# Substitutions in a minibinder against a bacterial RNA-binding protein

The target was a bacterial RNA-binding protein, or possibly one domain of it. Its site comprised an N-terminal strand, a neighboring helix, the adjoining loops and the start of another helix. All structures and binding outcomes described here were computed, and none was measured experimentally.

Target sequence: MTTLAFALDGEYIELKSLLKLTDLVSSGGEAKVVIDDGQVTVDGQVETRKACKIRLGQVVEFAGTRILIEAP

Starting binder, 83 residues: MSANERLRFRREIARGFVEEVRRRGLSFREARRETRRYVRRALAANPERAAQVSRRRLLRVVRNYRKVYLGAEDEEDEDEEDQ

In silico complex, binder last:
């Protein structure tokens, strides 16, 4: 399990964009597929909405990586 | 640097690019043209940390930040599939 911190610019980031910016997927299409398949959790719950708004303090997990959403 | 520190450094540089584009009022086309130059300048400004990161991976991270935060027209990949 790899943990990384993501500095959130603004109020939120969409889940699909977060996966792209952390380089955990290679395209927006891949982001949509893995989210739709239920491979991503937000605060321990499976999230299938690719446009789900992710905010400060949340934890996203995908592919053995835990992303902590932090202030810049 | 650890793997996490390298990832943080790359994202710091990418955030700096977005901030510079916004500060200068660059169009999306101007920002696209400036991306590689900005990466070269950022690496030159931090030679010890630059020696520990892949330029190719840094460029990819900067491009992704540009697309997400600056509203790039590279929507073709994201608009081809229904939401």
């Amino acid at each position: 399990m790899t943990t990384l911190a993501f500095a959130l610019d603004g109020e939120y980031i969409e889940l699909k964009s977060l996966l792209k910016l952390t380089d955990l997927v290679s395209s927006g299409g891949e982001a949509k597929v893995v989210i739709d398949d239920g491979q991503v959790t937000v605060d321990g719950q499976v999230e299938t909405r690719k446009a789900c708004k992710i905010r400060l303090g949340q934890v996203v997990e995908f592919a053995g990586t835990r992303i902590l959403i932090e202030a810049p | 640097m650890s793997a996490n520190e390298r990832l943080r450094f790359r994202r710091e540089i990418a955030r700096g690019f977005v901030e510079e584009v916004r500060r200068r009022g660059l169009s999306f086309r101007e920002a696209r043209r400036e991306t590689r130059r900005y990466v070269r300048r950022a690496l030159a400004a931090n030679p010890e940390r630059a020696a520990q990161v892949s330029r190719r991976r840094l460029l990819r991270v900067v491009r992704n930040y540009r697309k997400v935060y600056l509203g790039a027209e590279d929507e073709e990949d994201e608009d081809e599939e229904d939401q």

The starting binder met the target with helices 1 and 4. On helix 1, Asn4 and Arg11 hydrogen-bonded to the backbone of target Thr3 and Ala5, respectively. Arg11 also lay against target Phe6, and Arg15 formed a salt bridge with target Asp9. On helix 4, Arg57 and Arg60 paired with target Asp23, Asn64 bonded to the backbone of target Lys20, and Tyr65, Val68 and Tyr69 gathered around target Leu21.

## 1. Q83H

Binder Gln83, at the C terminus, had no lasting contact with the target. The mutant was predicted to bind about as tightly as the starting design, which was retained. His83 found no partner either, consistent with a chain end lying outside the interface.

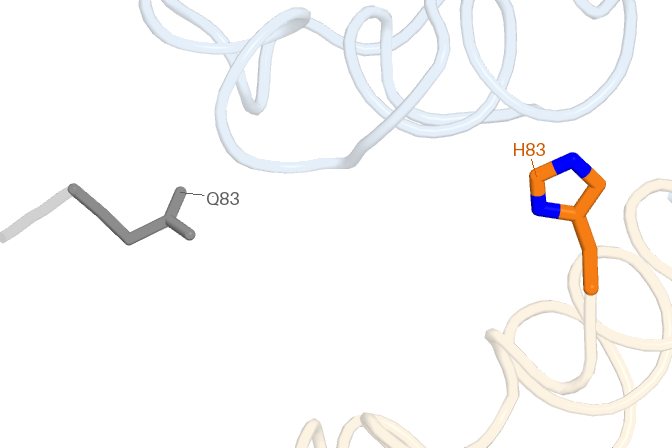
Q83H, with the old binder overlaid on the new pose, the old side chain gray and the new one orange; target residues, blue in close-ups, are too distant to appear. Dashes in these pictures mark polar contacts in a single prediction; the text counts only contacts that most of the models share.

## 2. V61I

Binder Val61, on helix 4, did not steadily engage the target. With isoleucine there, the binder was predicted to bind more tightly, and it became the best design so far.

Ile61 rested against target Leu21. Elsewhere, binder Leu7 met target Thr22, binder Arg10 formed a salt bridge with target Asp23, and binder Arg60 reached target Ser26. The extra carbon probably filled space at the interface and helped seat both helices.

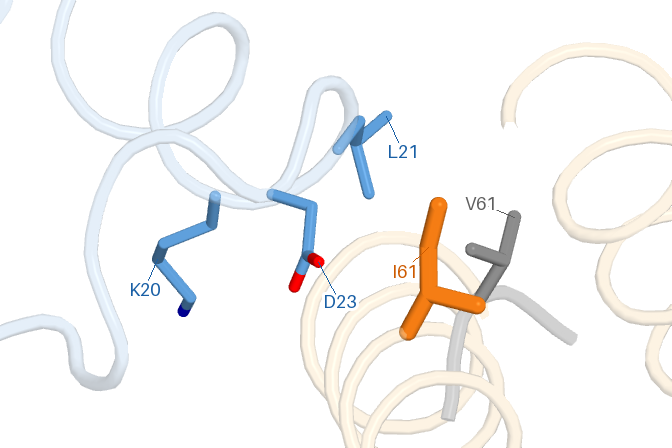
V61I with target Lys20, Leu21 and Asp23.

## 3. Y69L

Binder Tyr69, on helix 4, lay against target Leu21. Predicted binding tightened, and the substitution was carried forward.

Leu69 itself made no persistent target contact. However, binder Arg11 gained a hydrogen bond to the backbone of target Leu21, binder Asn64 moved its backbone bond from target Lys20 to Ser26, and binder Val68 met target Lys20. Removing the bulky ring may have let these residues settle into a better fit.

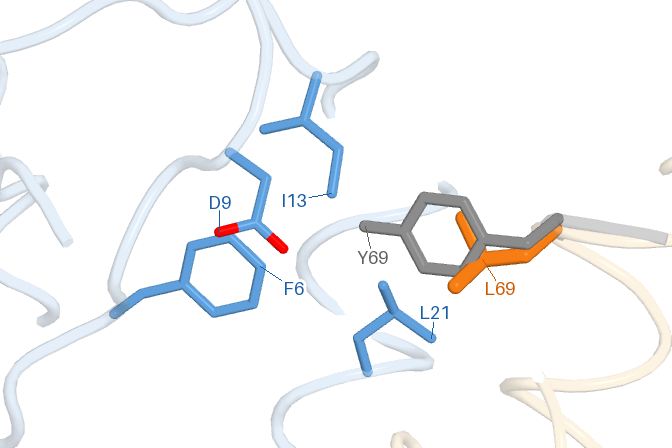
Y69L with target Phe6, Asp9, Ile13 and Leu21.

## 4. R15E+R60A+D77I

Binder Arg15 grazed target Asp9. Binder Arg60 held target Asp23 by a salt bridge and a backbone hydrogen bond, and touched target Ser26. Asp77, in the binder's acidic tail, bonded to the backbone of target Gly29. The mutant was predicted to bind far more weakly and was discarded.

Glu15 and Ile77 had no steady partners, and Ala60 only brushed target Ser26. The binder shifted, and its Asn4 and Arg11 lost their bonds to the target backbone. Losing the grip on Asp23 and placing a negative charge near Asp9 were both plausible causes, but their effects were not separated.

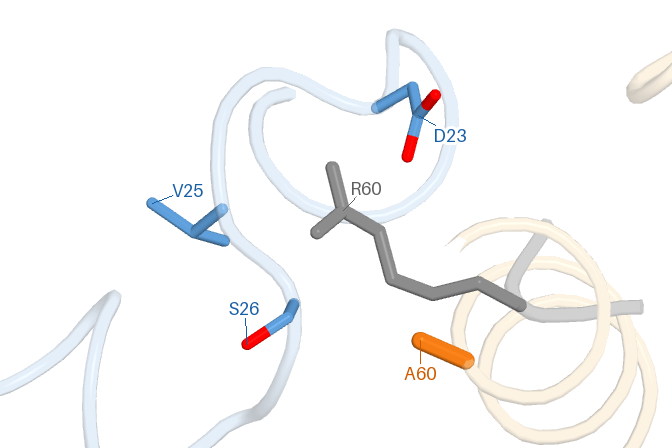
R60A with target Asp23, Val25 and Ser26.

## 5. F28L+A51R+V62T

Binder Phe28, Ala51 and Val62, on helices 2, 3 and 4 respectively, had no regular target contacts. This combination was predicted to bind more tightly and became the best design so far.

The new residues did not engage the target either, so the contacts left the gain unexplained. An effect on the binder's own fold was possible, and no single substitution could be credited.

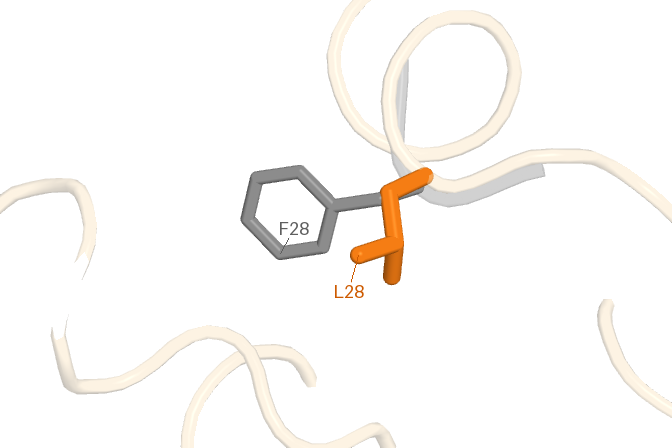
F28L, with no target residue near enough to show.

## 6. A3K+R6M+N64V

Binder Ala3 and Arg6, on helix 1, lacked steady target partners, whereas Asn64 leaned on target Lys20 and bonded to the backbone of target Ser26. Predicted binding was far weaker, and the mutant was set aside.

The binder could no longer be placed reliably on the target. Valine's side chain cannot form hydrogen bonds, which made N64V a likely contributor, although this mutant did not isolate it.

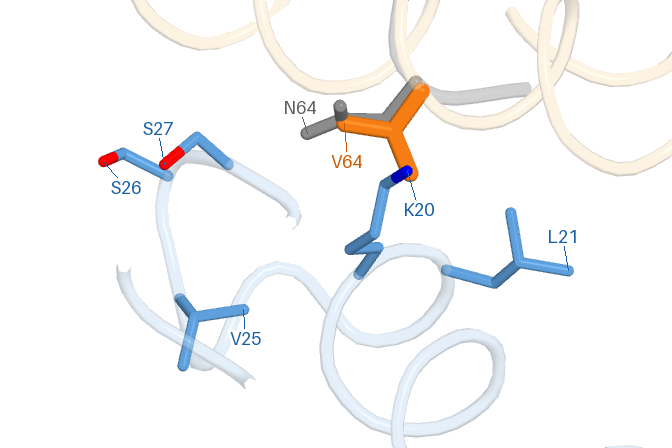
N64V, overlaid on the earlier design's pose, with target Lys20, Leu21, Val25, Ser26 and Ser27.

## 7. G16P

Binder Gly16 sat within helix 1 without steadily touching the target. The proline mutant was predicted to bind far more weakly and was not kept.

Pro16 also lacked a target partner. Binder Leu7 gained contact with target Leu4, but binder Arg11, Arg60 and Asn64 lost their bonds to the backbone of target Leu21, Asp23 and Ser26, respectively. Proline interrupts helical hydrogen bonding and probably distorted helix 1.

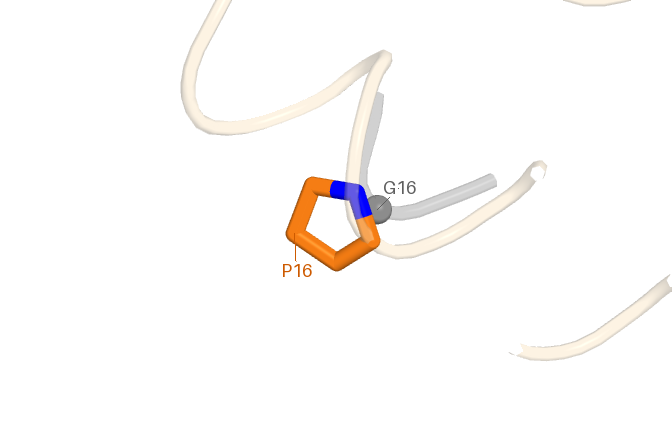
G16P, with no target residue in range.

## 8. A3K

Binder Ala3, near the start of helix 1, had no lasting target contact. Predicted binding was essentially unchanged, so the best design so far stood.

Lys3 only grazed target Thr2, suggesting an exposed position with room for a long side chain. A3K alone therefore did not account for the loss in mutant 6.

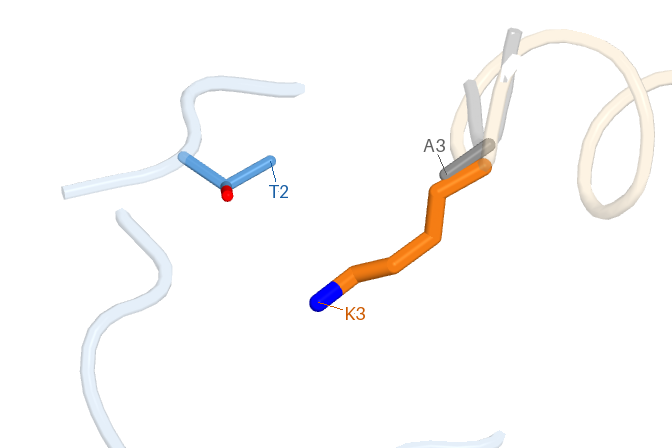
A3K with target Thr2.

## 9. A3K+A14V+L58F

Binder Ala3 and Ala14 on helix 1, and Leu58 on helix 4, all lacked persistent target contacts. Together the substitutions gave far weaker predicted binding and were dropped.

No dependable binding arrangement emerged. Because A3K had been tolerated alone, the larger side chains at 14, 58 or both may have crowded the binder's helices.

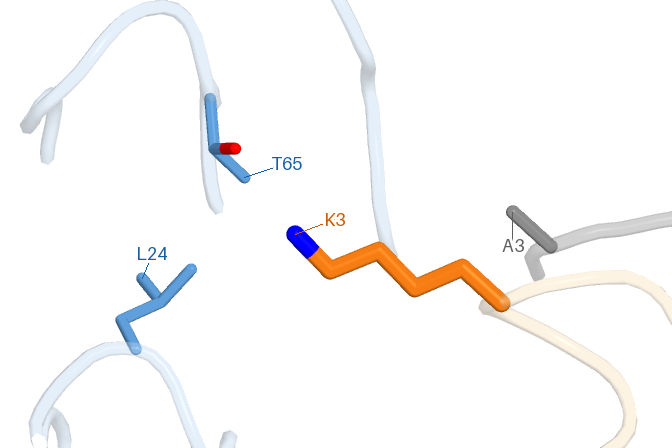
A3K with target Leu24 and Thr65.

## 10. E19A+I61V+D79E

Binder Ile61 now rested against target Asp23, while Glu19 on helix 1 and Asp79 in the tail had no steady target partners. The mutant was predicted to bind far more weakly and was rejected.

Val61 still touched target Asp23, and Ala19 and Glu79 remained unengaged. As in mutant 7, binder Leu7 met target Leu4, while the bonds to the backbone of target Leu21, Asp23 and Ser26 disappeared. Reversal of the favorable V61I was the likeliest cause, though the other substitutions may have contributed.

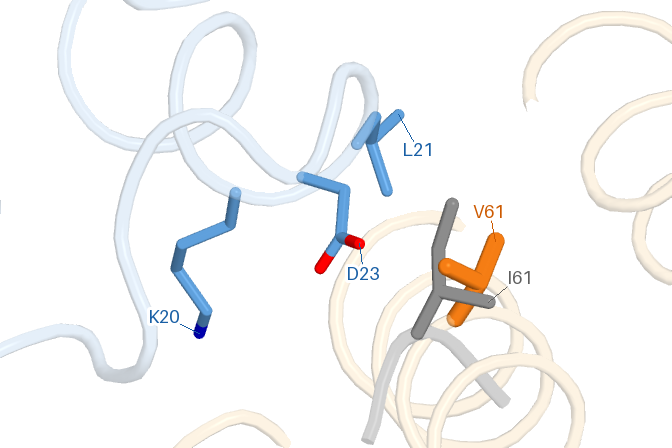
I61V with target Lys20, Leu21 and Asp23.

## 11. N64V

Binder Asn64, which touched target Lys20 and bonded to the backbone of target Ser26, was here replaced alone. Binding was predicted to be far weaker, and asparagine was retained.

The mutant had no reliable placement, showing that N64V was sufficient for a loss like that of mutant 6. The exposed target backbone probably needed a polar partner, and a β-branched valine may also have suited the helix poorly.

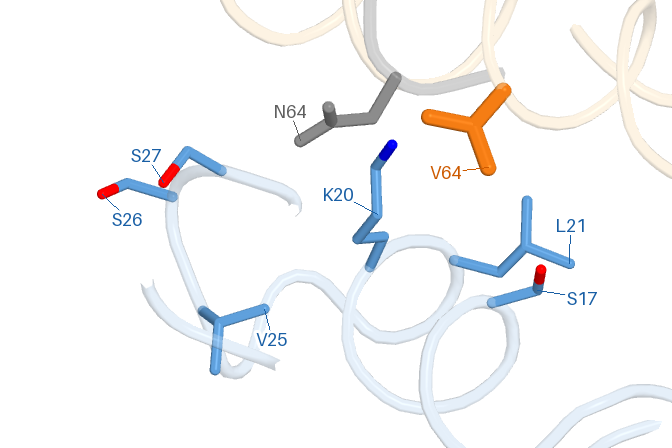
N64V with target Ser17, Lys20, Leu21, Val25, Ser26 and Ser27.

## 12. E78Q

Binder Glu78, in the tail, made no regular contact with the target. The mutant was predicted to bind about equally well and was not adopted.

Gln78 stayed free, while binder Glu76 gained a salt bridge with target Lys20 and a bond to the backbone of target Gly28. Such contacts may add little when they come from a flexible, solvent-exposed tail.

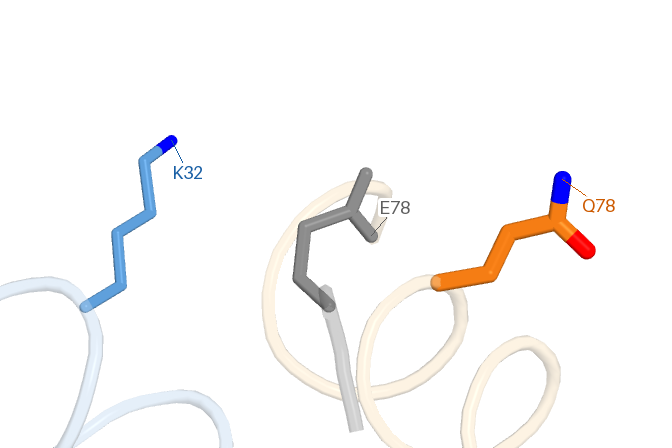
E78Q with target Lys32.

## 13. L58F

Binder Leu58, on helix 4, had no steady target partner. With phenylalanine there, the binder was predicted to bind more weakly, so leucine stayed.

Phe58 did not engage the target. Binder Leu7 met target Leu4, and binder Arg11 lost its bond to the backbone of target Leu21, suggesting that the ring disturbed helix packing. The loss was smaller than in mutant 9, implying that A14V, or the combination, had added to it there.

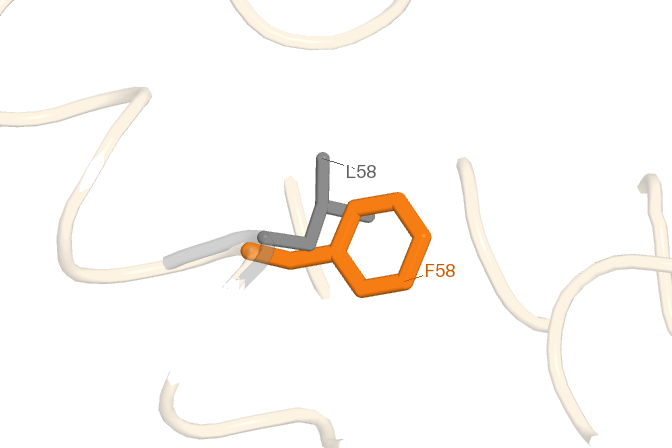
L58F, with no target residue close enough to appear.

## 14. R10D+R11Y+V68I

Binder Arg10 paired with target Asp23. Binder Arg11 bonded to the backbone of target Ala5 and Leu21 and lay on target Phe6, while binder Val68 touched target Ser17, Lys20 and Leu21. Predicted binding weakened sharply, and the mutant was discarded.

Its position on the target was too uncertain to assign contacts. Asp10 would be expected to repel target Asp23, and tyrosine could hardly reproduce arginine's bridge between strand and helix. None of the substitutions was tested alone.

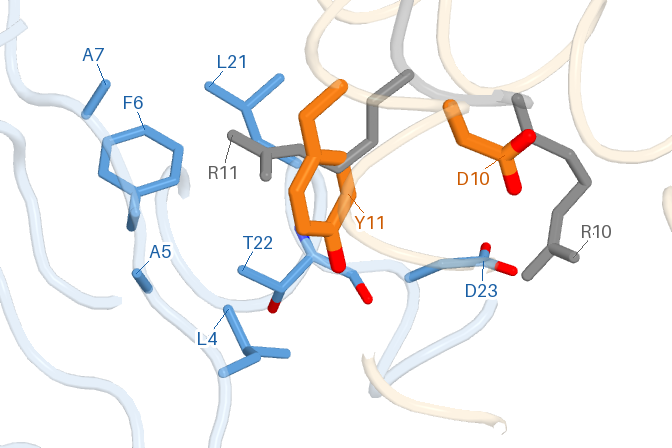
R10D+R11Y with target Leu4, Ala5, Phe6, Ala7, Leu21, Thr22 and Asp23.

## 15. R15Y

In the best design so far, Arg15 on helix 1 formed a salt bridge with target Asp9. The substitution left predicted binding about the same and was not carried forward.

Tyr15 only skimmed target Asp9, and binder Leu7 lost contact with target Thr22. The salt bridge thus appeared dispensable, and its absence alone was unlikely to explain mutant 4.

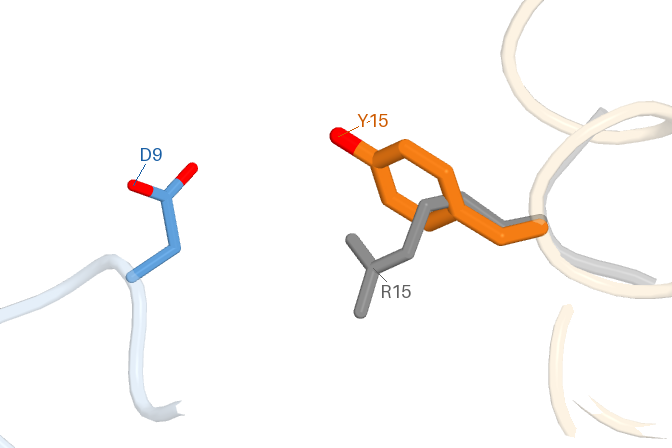
R15Y with target Asp9.

## 16. F17Y+R55H+E78D

Binder Phe17 on helix 1, Arg55 on helix 4 and Glu78 in the tail had no lasting target contacts. This mutant was predicted to bind much like the best design so far, which remained in place. The new residues were equally unengaged and were probably accommodated without disturbing the binding face.

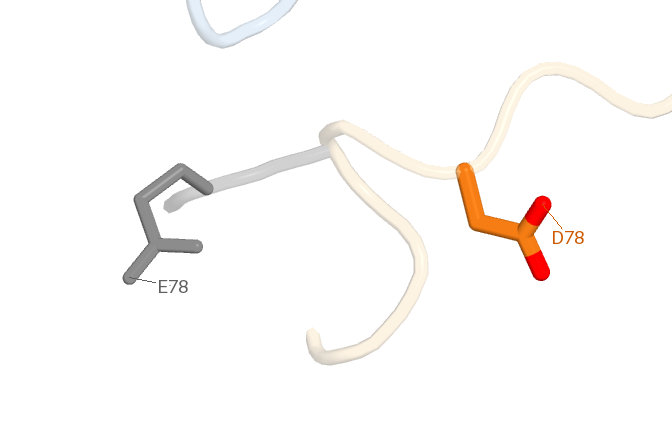
E78D, with the old binder overlaid on the new pose and no target residue in range.

## 17. I61L+V68I+E73I

Binder Ile61 touched target Asp23, binder Val68 touched target Ser17, Lys20 and Leu21, and Glu73 in the tail formed a salt bridge with target Lys20. The mutant was predicted to bind more weakly and was not kept.

Leu61 touched target Leu21 and Asp23, Ile68 kept valine's partners, and binder Leu69 reached target Leu21, but Ile73 had no steady contact. The binder shifted, and its Asn4, Arg60 and Asn64 lost their bonds to the target backbone. Added nonpolar contact apparently did not offset the lost polar interactions, although the substitutions' separate effects were unresolved.

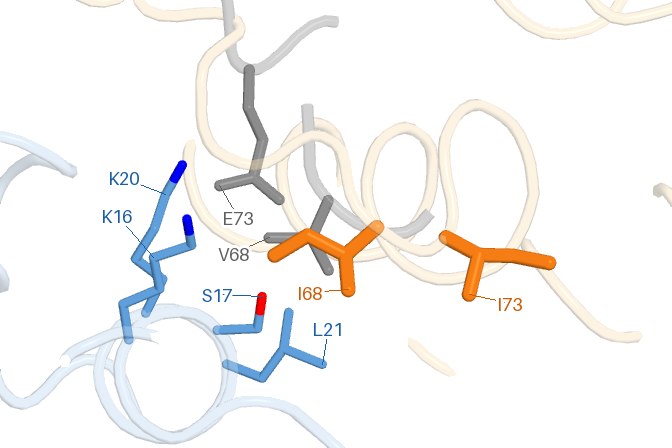
V68I+E73I with target Lys16, Ser17, Lys20 and Leu21.

## Final design and target preferences

The best design overall was mutant 5, carrying F28L+A51R+V61I+V62T+Y69L. It was predicted to bind far more tightly than the starting design, and its interface was modelled with confidence.

Final sequence: MSANERLRFRREIARGFVEEVRRRGLSLREARRETRRYVRRALAANPERARQVSRRRLLRITRNYRKVLLGAEDEEDEDEEDQ

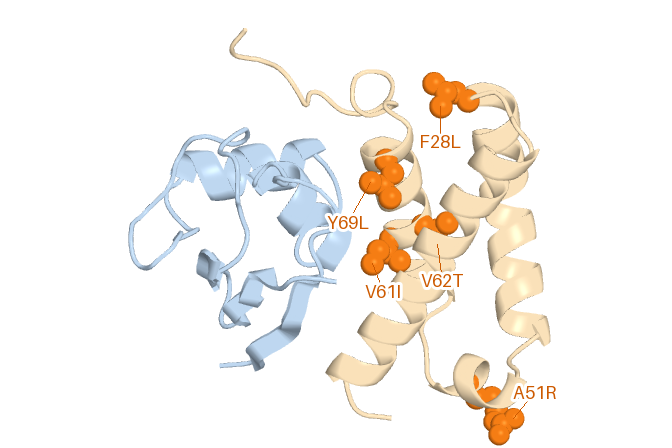
The final complex, with the target pale blue, the binder pale orange and side chains that differ from the start as orange spheres.

The predictions favored a binder whose polar side chains reached the target's backbone. The clearest case was asparagine at 64, bonded to target Ser26. Arginine at 11, linking target Ala5 and Leu21, and arginine at 60, holding target Asp23, also appeared important, though both were changed only in combinations. Binder Arg10 and Arg57 added positive charge around Asp23, and binder Asn4 secured the target strand at Thr3.

Around target Leu21, the predictions favored closely fitted nonpolar side chains: isoleucine over valine at binder position 61, and leucine over tyrosine at 69, alongside the retained Tyr65 and Val68. Binder positions 3, 78 and 83 tolerated change without predicted gain, as did position 15 with tyrosine.

The predictions argued against valine at 64, proline within helix 1, an aromatic ring at 58 and, less certainly, removal of positive charge near target Asp23. Even substitutions away from the interface lowered predicted binding when hydrogen bonds to the target backbone between Leu21 and Ser26 were lost with them.